User: The target is the XylS/AraC family transcriptional activator of the 4-hydroxyphenylacetate 3-monooxygenase operon, from Enterobacteriaceae.

Target sequence: MEQLPGREHTLTLLAQAVFTLLLRNAKLDDHAASGMRGELKLFQRFNMLIESHFHQHWTVPDYANELHITESRLTDICRRFANRPPKRLIFDRQLREAKRLLLFSDNAVNNIAWQLGFKDPAYFARFFNRLVGCSPSAYRAKKVPVT

Starting nanobody, numbered sequentially along the chain: EVQLVESGGGVVQPGGSLRLSCAASGFMFHLDDMHWVRQAPGKGPEWVSSIDGIIDTILYADSVKGRFTISRDNSKNTLYLQMNSLRPEDTALYYCARTRFEISTDSRDLSYLDYSSQGTLVTVSS

Backbone model:
Amino acid sequence: MEQLPGREHTLTLLAQAVFTLLLRNAKLDDHAASGMRGELKLFQRFNMLIESHFHQHWTVPDYANELHITESRLTDICRRFANRPPKRLIFDRQLREAKRLLLFSDNAVNNIAWQLGFKDPAYFARFFNRLVGCSPSAYRAKKVPVT
Amino acid sequence: EVQLVESGGGVVQPGGSLRLSCAASGFMFHLDDMHWVRQAPGKGPEWVSSIDGIIDTILYADSVKGRFTISRDNSKNTLYLQMNSLRPEDTALYYCARTRFEISTDSRDLSYLDYSSQGTLVTVSS
């Protein structure tokens, strides 16, 4: 019998199933369901906005303004649905793209910085080192384990 | 062009409060580490406080802990210093500063900061 591809894939499927069940339960309670659906919709739209704007270095206030909510409400929504502050979700998307470009392209590190919207490659290097714990060049030098 | 413009200084009595502002432009403010530095009459510059743009670490000099609060507003590109329980020894010219790009050392080392030449004067006297 085929094994699942990995723990991360299995956990993602389980998380999606939990969200689906929560949405169904929210529909059964008119007041709680309406509030939950509204906040889930805002969270989903936040993630869509991140995908559209992470190159532009929008800040948490920029996203909150686009969603027509306060930063405090956006923070509460992100804590509820992602257990993370909104700033961390924005940075995680930028970092994920940085890692993809470092590992799966031969672009120079400075060009990756500019491609990600950093006006100066030094900002990118500092950003990456603070979040990952090593330089972009050191990260690129790592090899994917071969089995 | 990088610009840092301080405001909000003035004369207050001991125990009083002031809020300093620093308007910033010409750089990626939300990613930069920002600092307050002060210079008392006849003395060298003294680091006061720092706020990290990436991991949200806030640091204070021991002399101001519990009395001063640093904050930032990325929607206005503005750094703030709320100063409470002011003492005569807080009398100084206050500067905002940012970390120079090429440096990853302790922000309390003033040689690694870029700050404006203007500042805003705070005088605490009876």

Reply: All structures and binding effects here are computed predictions, not laboratory measurements.

User: Briefly, what does H30N/D52W do to binding?

Reply: It is predicted to impair it severely. In the starting binder, H30 in CDR1 hydrogen-bonds to target H57 and rests against T59, while D52 in CDR2 forms a salt bridge with target R130. The variant has no reliable placement on the target. Losing the histidine ring or trading the acid for a bulky indole could each be responsible. The start remains the incumbent.

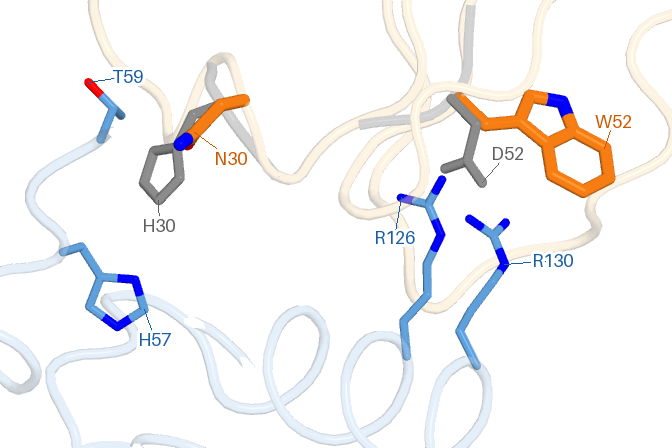
H30N/D52W is overlaid on the earlier pose, with old side chains gray, new ones orange, and target H57, T59, R126 and R130 blue. In every panel, a dashed line is a polar contact in that particular model; the text counts only contacts that most of the models share.

User: Would H30R/F101P be preferred over the incumbent?

Reply: No, the incumbent is expected to bind far better. Its F101, in CDR3, lies against A122 and Y123 on a target helix. Proline removes that aromatic surface and constrains the backbone, while arginine puts a long, charged chain at binder position 30. No dependable pose emerges, and the two effects cannot be separated here.

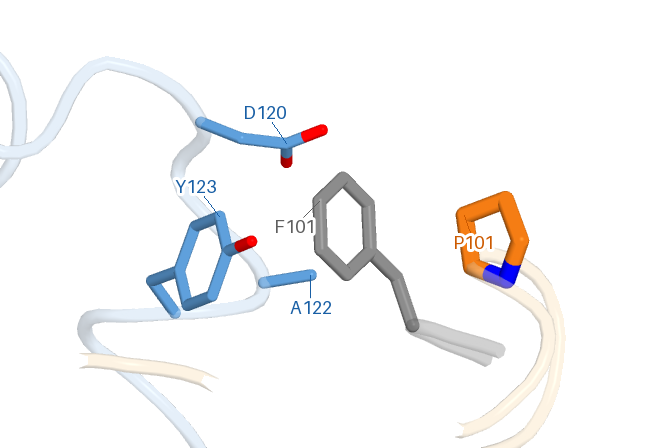
F101P is overlaid on the earlier pose beside target D120, A122 and Y123.

User: Is binding gained or reduced with H30D/F101W?

Reply: Reduced, in the prediction. Aspartate lacks the ring that meets target H57 and T59, and tryptophan needs more room beside target A122 and Y123. Either could matter, but the pose is too uncertain to tell.

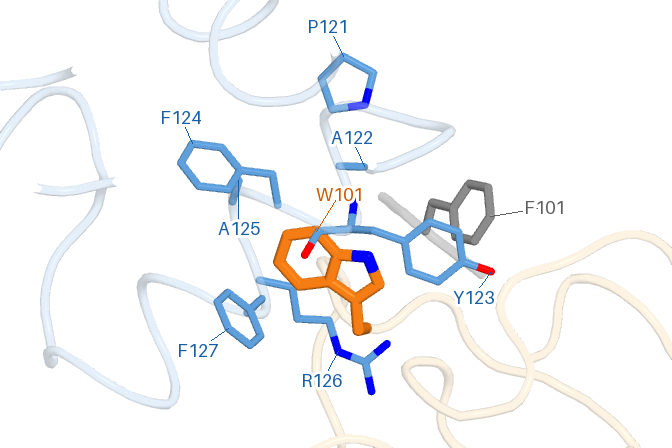
F101W is overlaid on the earlier pose along target residues P121 to F127.

User: What is the effect of S104L on binding?

Reply: Essentially none is predicted. Binder S104 has no consistent partner, and leucine reaches target N129, but binder F101 loses its contact with target Y123. The gain and loss may cancel, and the incumbent stays.

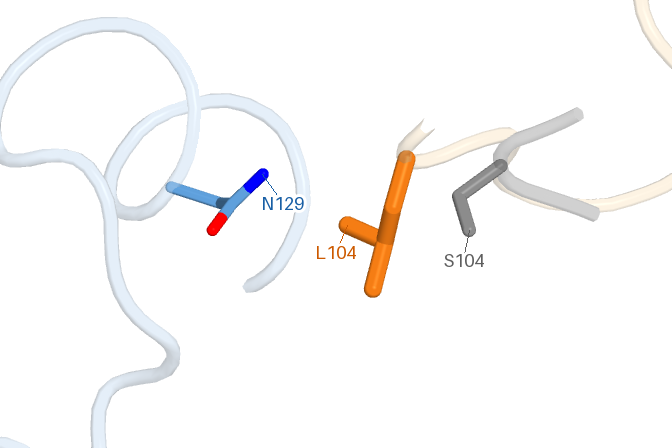
S104L appears beside target N129, with the old binder overlaid on the new pose.

User: Would M28N engage the target better than the incumbent?

Reply: No, its modelled binding is far weaker. M28, in the binder's CDR1, nestles among target H57, F118, K119 and Y123. Asparagine yields no trustworthy pose, probably because a short, polar amide fills this largely aromatic site poorly.

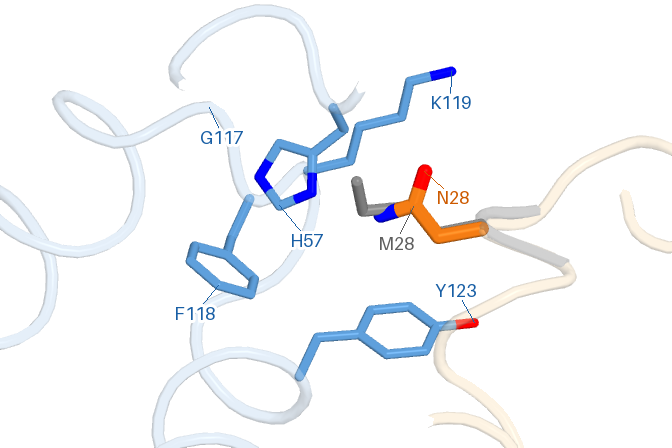
M28N is overlaid on the earlier pose among target H57, F118, K119 and Y123.

User: Does D33N gain or lose binding?

Reply: Neither; predicted binding is about the same. Binder D33 forms salt bridges with target R126 and R130, whereas asparagine makes a hydrogen bond to R126. Binder H30 also loses its hydrogen bond to target H57. The charge at position 33 seems dispensable, but the replacement is not carried forward.

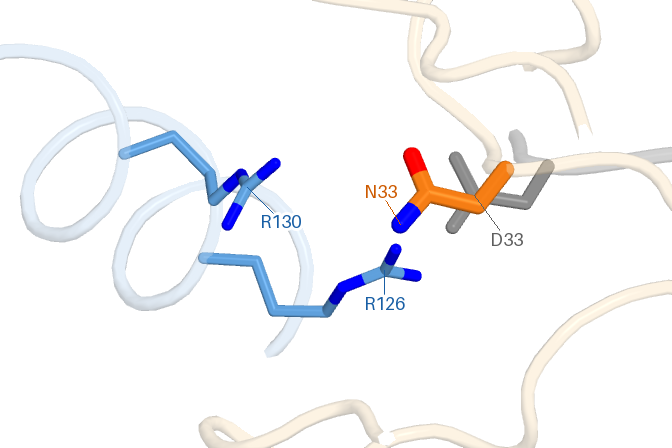
D33N is shown with target R126 and R130.

User: In short, how does H30T affect binding?

Reply: It sharply impairs predicted binding, and the binder's placement becomes uncertain. Threonine can hydrogen-bond, but it is short and branched, so it probably cannot reproduce the histidine's fit against target loop residues H57 and T59.

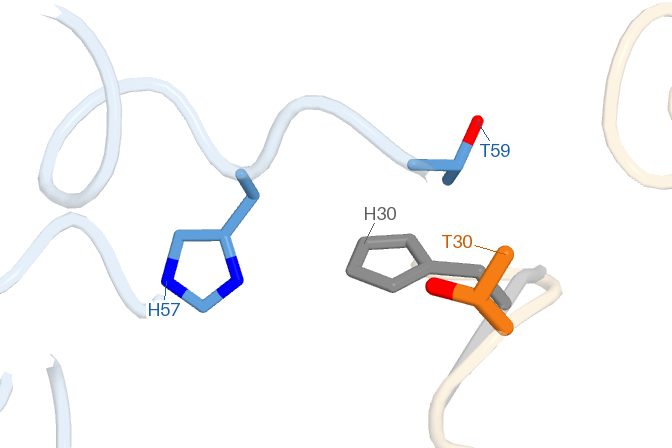
H30T is overlaid on the earlier pose beside target H57 and T59.

User: Would F101R be preferred over the incumbent?

Reply: No; neither is expected to bind better, so the binder keeps F101. Arginine gives up the ring's contacts with target A122 and Y123 and forms a salt bridge with nearby D120, apparently an even exchange.

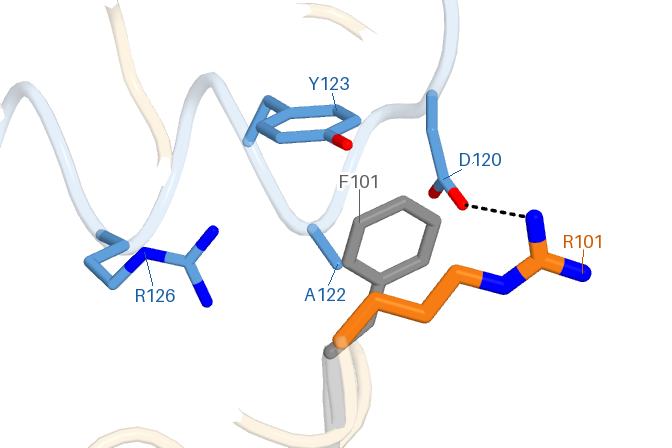
F101R is shown with target D120, A122, Y123 and R126.

User: Is binding gained or reduced with F27M?

Reply: Gained, according to the prediction, and F27M becomes the incumbent. Both phenylalanine and methionine at this CDR1 position only graze target Y123, and binder H30 loses its hydrogen bond to target H57. The contacts do not explain the improvement.

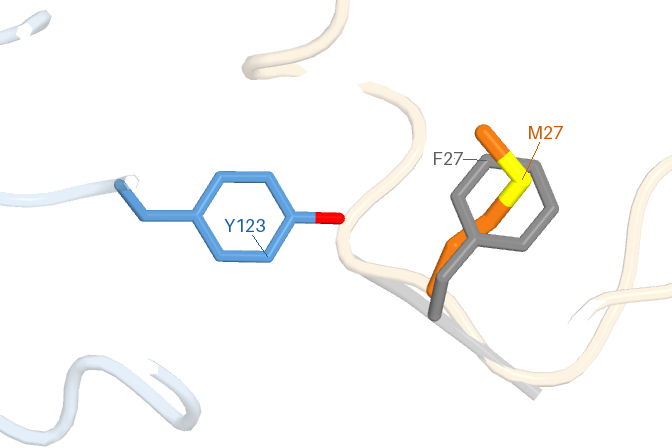
F27M is shown beside target Y123.

User: Briefly, D32Y and binding?

Reply: A large loss is predicted. D32, in the binder's CDR1, lies against target Y123, hydrogen-bonds to it and pairs with the positive charge of R126. Tyrosine removes the negative charge and adds bulk, which may be why no convincing pose remains.

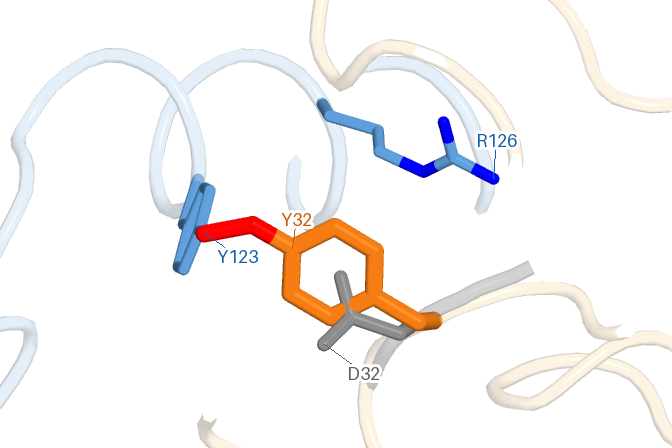
D32Y is shown with target Y123 and R126.

User: Would M28W/I54D be favored over the incumbent?

Reply: No, computed binding strongly favors the incumbent. Its M28 occupies the aromatic site and makes a backbone hydrogen bond with target Y123, while its I54, in CDR2, lies against target R126, F127, R130 and L131. The variant cannot be placed reliably. Tryptophan may crowd its site and aspartate may suit the nonpolar contacts poorly, but neither can be singled out.

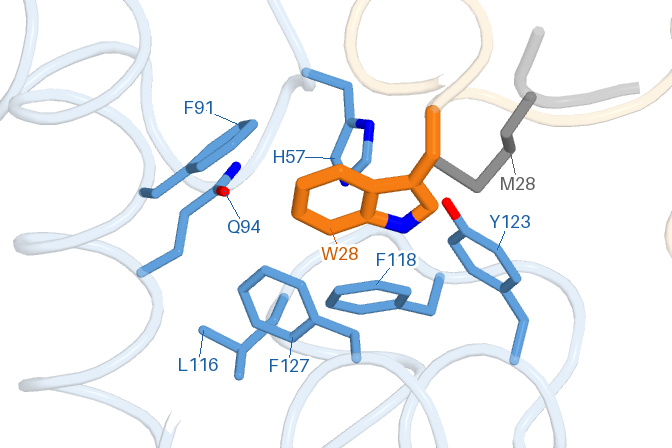
M28W is shown among target residues including H57, F91, F118 and Y123.

User: Does binding rise or fall with D52K?

Reply: It falls steeply in the prediction, with no settled pose. Binder D52 pairs with target R130, so lysine plausibly turns an attraction into a repulsion.

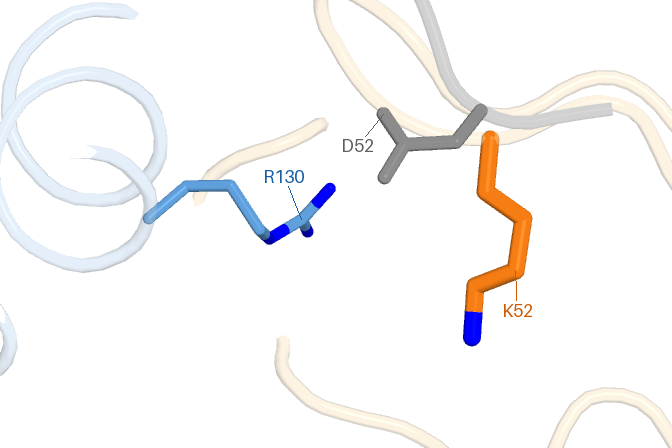
D52K is overlaid on the earlier pose beside target R130.

User: What does D106F do to binding?

Reply: It improves predicted binding and joins F27M in the incumbent. D106, in the binder's CDR3, has no stable target contact, and phenylalanine only brushes target R130. Elsewhere, binder M27 settles against target Y123, and binder H30 regains its hydrogen bond to target H57. Against that, binder M28 loses its backbone hydrogen bond, and binder D73 approaches the similarly charged target E71. The benefit may be indirect, arising from a shift in how the binder sits.

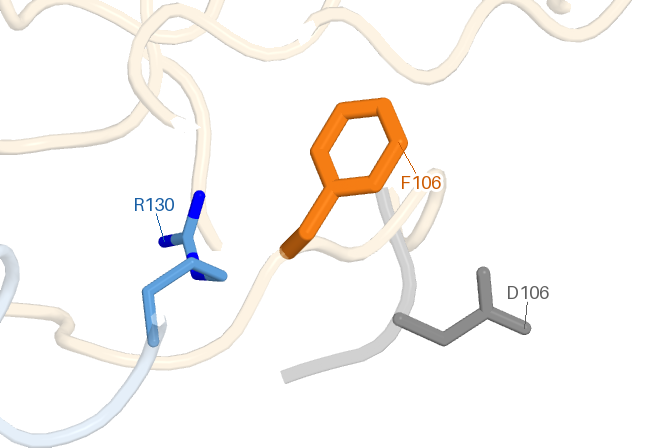
D106F appears near target R130, with the old binder overlaid on the new pose.

User: Would M28V be preferred for engaging the target?

Reply: No, the incumbent is predicted to bind far better, and the variant lacks a credible pose. Valine is nonpolar, but short and branched, so it probably cannot span target H57, F118, K119 and Y123. Taken with M28N, this suggests that reach and shape matter, and hydrophobicity alone is not enough.

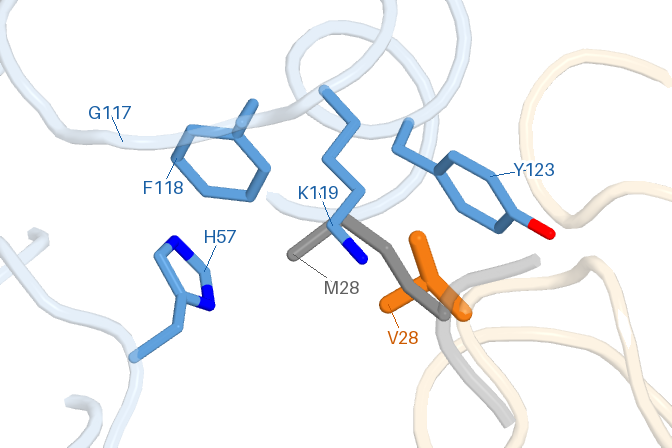
M28V is overlaid on the earlier pose among target H57, F118, K119 and Y123.

User: Is binding gained or reduced with H30R alone?

Reply: Greatly reduced, as modelled, so this replacement is damaging even without F101P. No reliable pose takes the place of the contacts with target H57 and T59. Since both long arginine and short threonine fare badly, the site probably favors histidine's compact, flat ring.

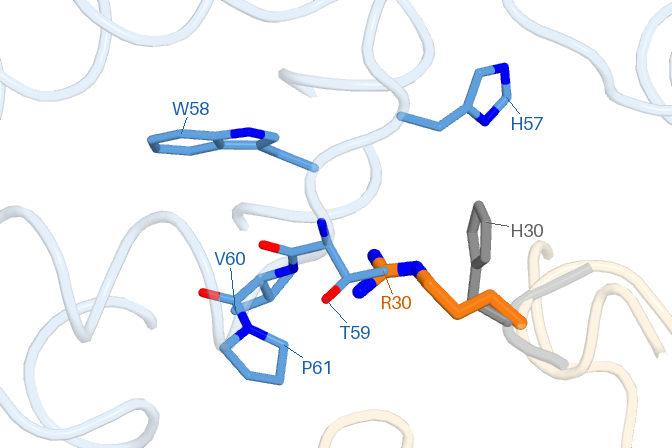
H30R is overlaid on the earlier pose along target residues H57 to P61.

User: In brief, how does I55L/F101L affect binding?

Reply: It is predicted to improve it, and both replacements enter the incumbent. At binder position 55, leucine touches target R130 as isoleucine does. At 101, leucine keeps the incumbent's contacts with target D120 and Y123 but drops the A122 contact and a backbone hydrogen bond to R126. Binder M28 recovers its backbone bond with target Y123, while binder M27 and S104 lose their packing against target Y123 and R126, respectively. These shifts offer no clear explanation, and neither leucine can take the credit alone.

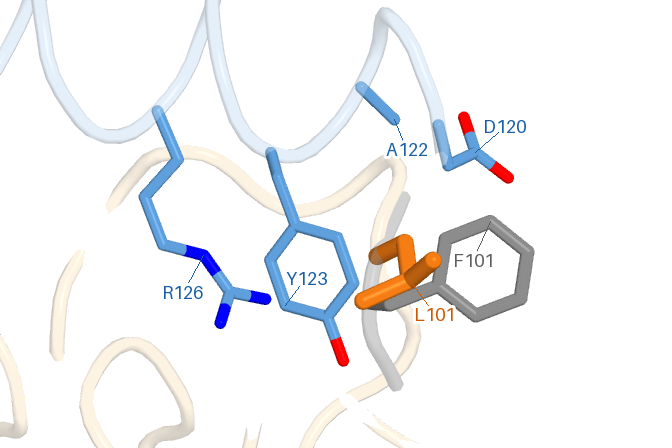
F101L is shown with target D120, A122, Y123 and R126.

User: Would M28D/L55G be chosen over the incumbent?

Reply: No, it is expected to bind far more weakly, and its pose is unresolved. Aspartate brings a charge to the site lined by target F118 and Y123, while glycine removes the side chain touching target R130. The other results at binder position 28 make M28D suspect, but L55G may contribute.

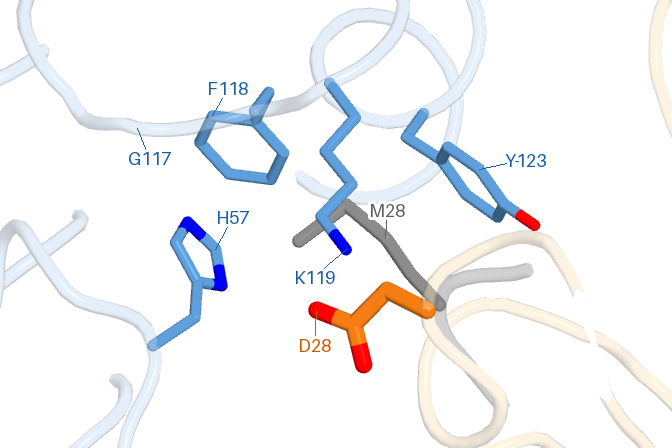
M28D is overlaid on the earlier pose among target H57, F118, K119 and Y123.

User: Is binding gained or reduced with D33Y?

Reply: Neither; it is about unchanged in the prediction, so the incumbent stays. Tyrosine exchanges the salt bridge to target R130 for packing against R126. Binder I54 loses contact with target F127, and binder S104 loses a backbone hydrogen bond to target R130. As with D33N, this position appears not to need an acid.

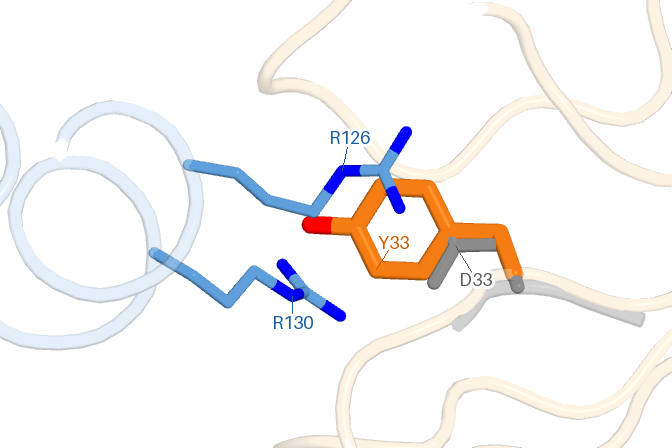
D33Y is shown with target R126 and R130.

User: Which design is best overall?

Reply: The one carrying F27M/I55L/F101L/D106F, which has a confidently modelled interface and is predicted to bind far better than the start.

Its sequence: EVQLVESGGGVVQPGGSLRLSCAASGMMFHLDDMHWVRQAPGKGPEWVSSIDGILDTILYADSVKGRFTISRDNSKNTLYLQMNSLRPEDTALYYCARTRLEISTFSRDLSYLDYSSQGTLVTVSS

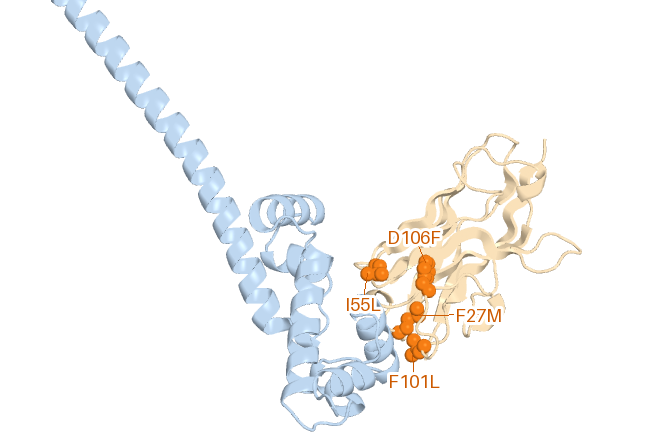
The final complex shows the target in pale blue and the binder in pale orange, with side chains that differ from the start as orange spheres.

User: What does this target want from a binder?

Reply: The predictions favor nonpolar side chains on the target's aromatic surface and acids facing its basic residues. The best-supported binder choices are a long, flexible M28 against target F118 and Y123, the H30 ring against target H57 and T59, and acidic D32 and D52 opposite target R126 and R130, respectively.

Other contacts appear in the modelled complex but are not tested singly. Binder L31 meets target F91, F118 and Y123, binder I54 meets target F127 and L131, and binder D56 pairs with target K87.

Around that core, the predictions favor binder M27, F106 and the combination of L55 and L101, and they tolerate varied chemistry at positions 33, 101 and 104. They argue against shortening M28, replacing H30, putting a bulky neutral ring at 32 or reversing the charge at 52.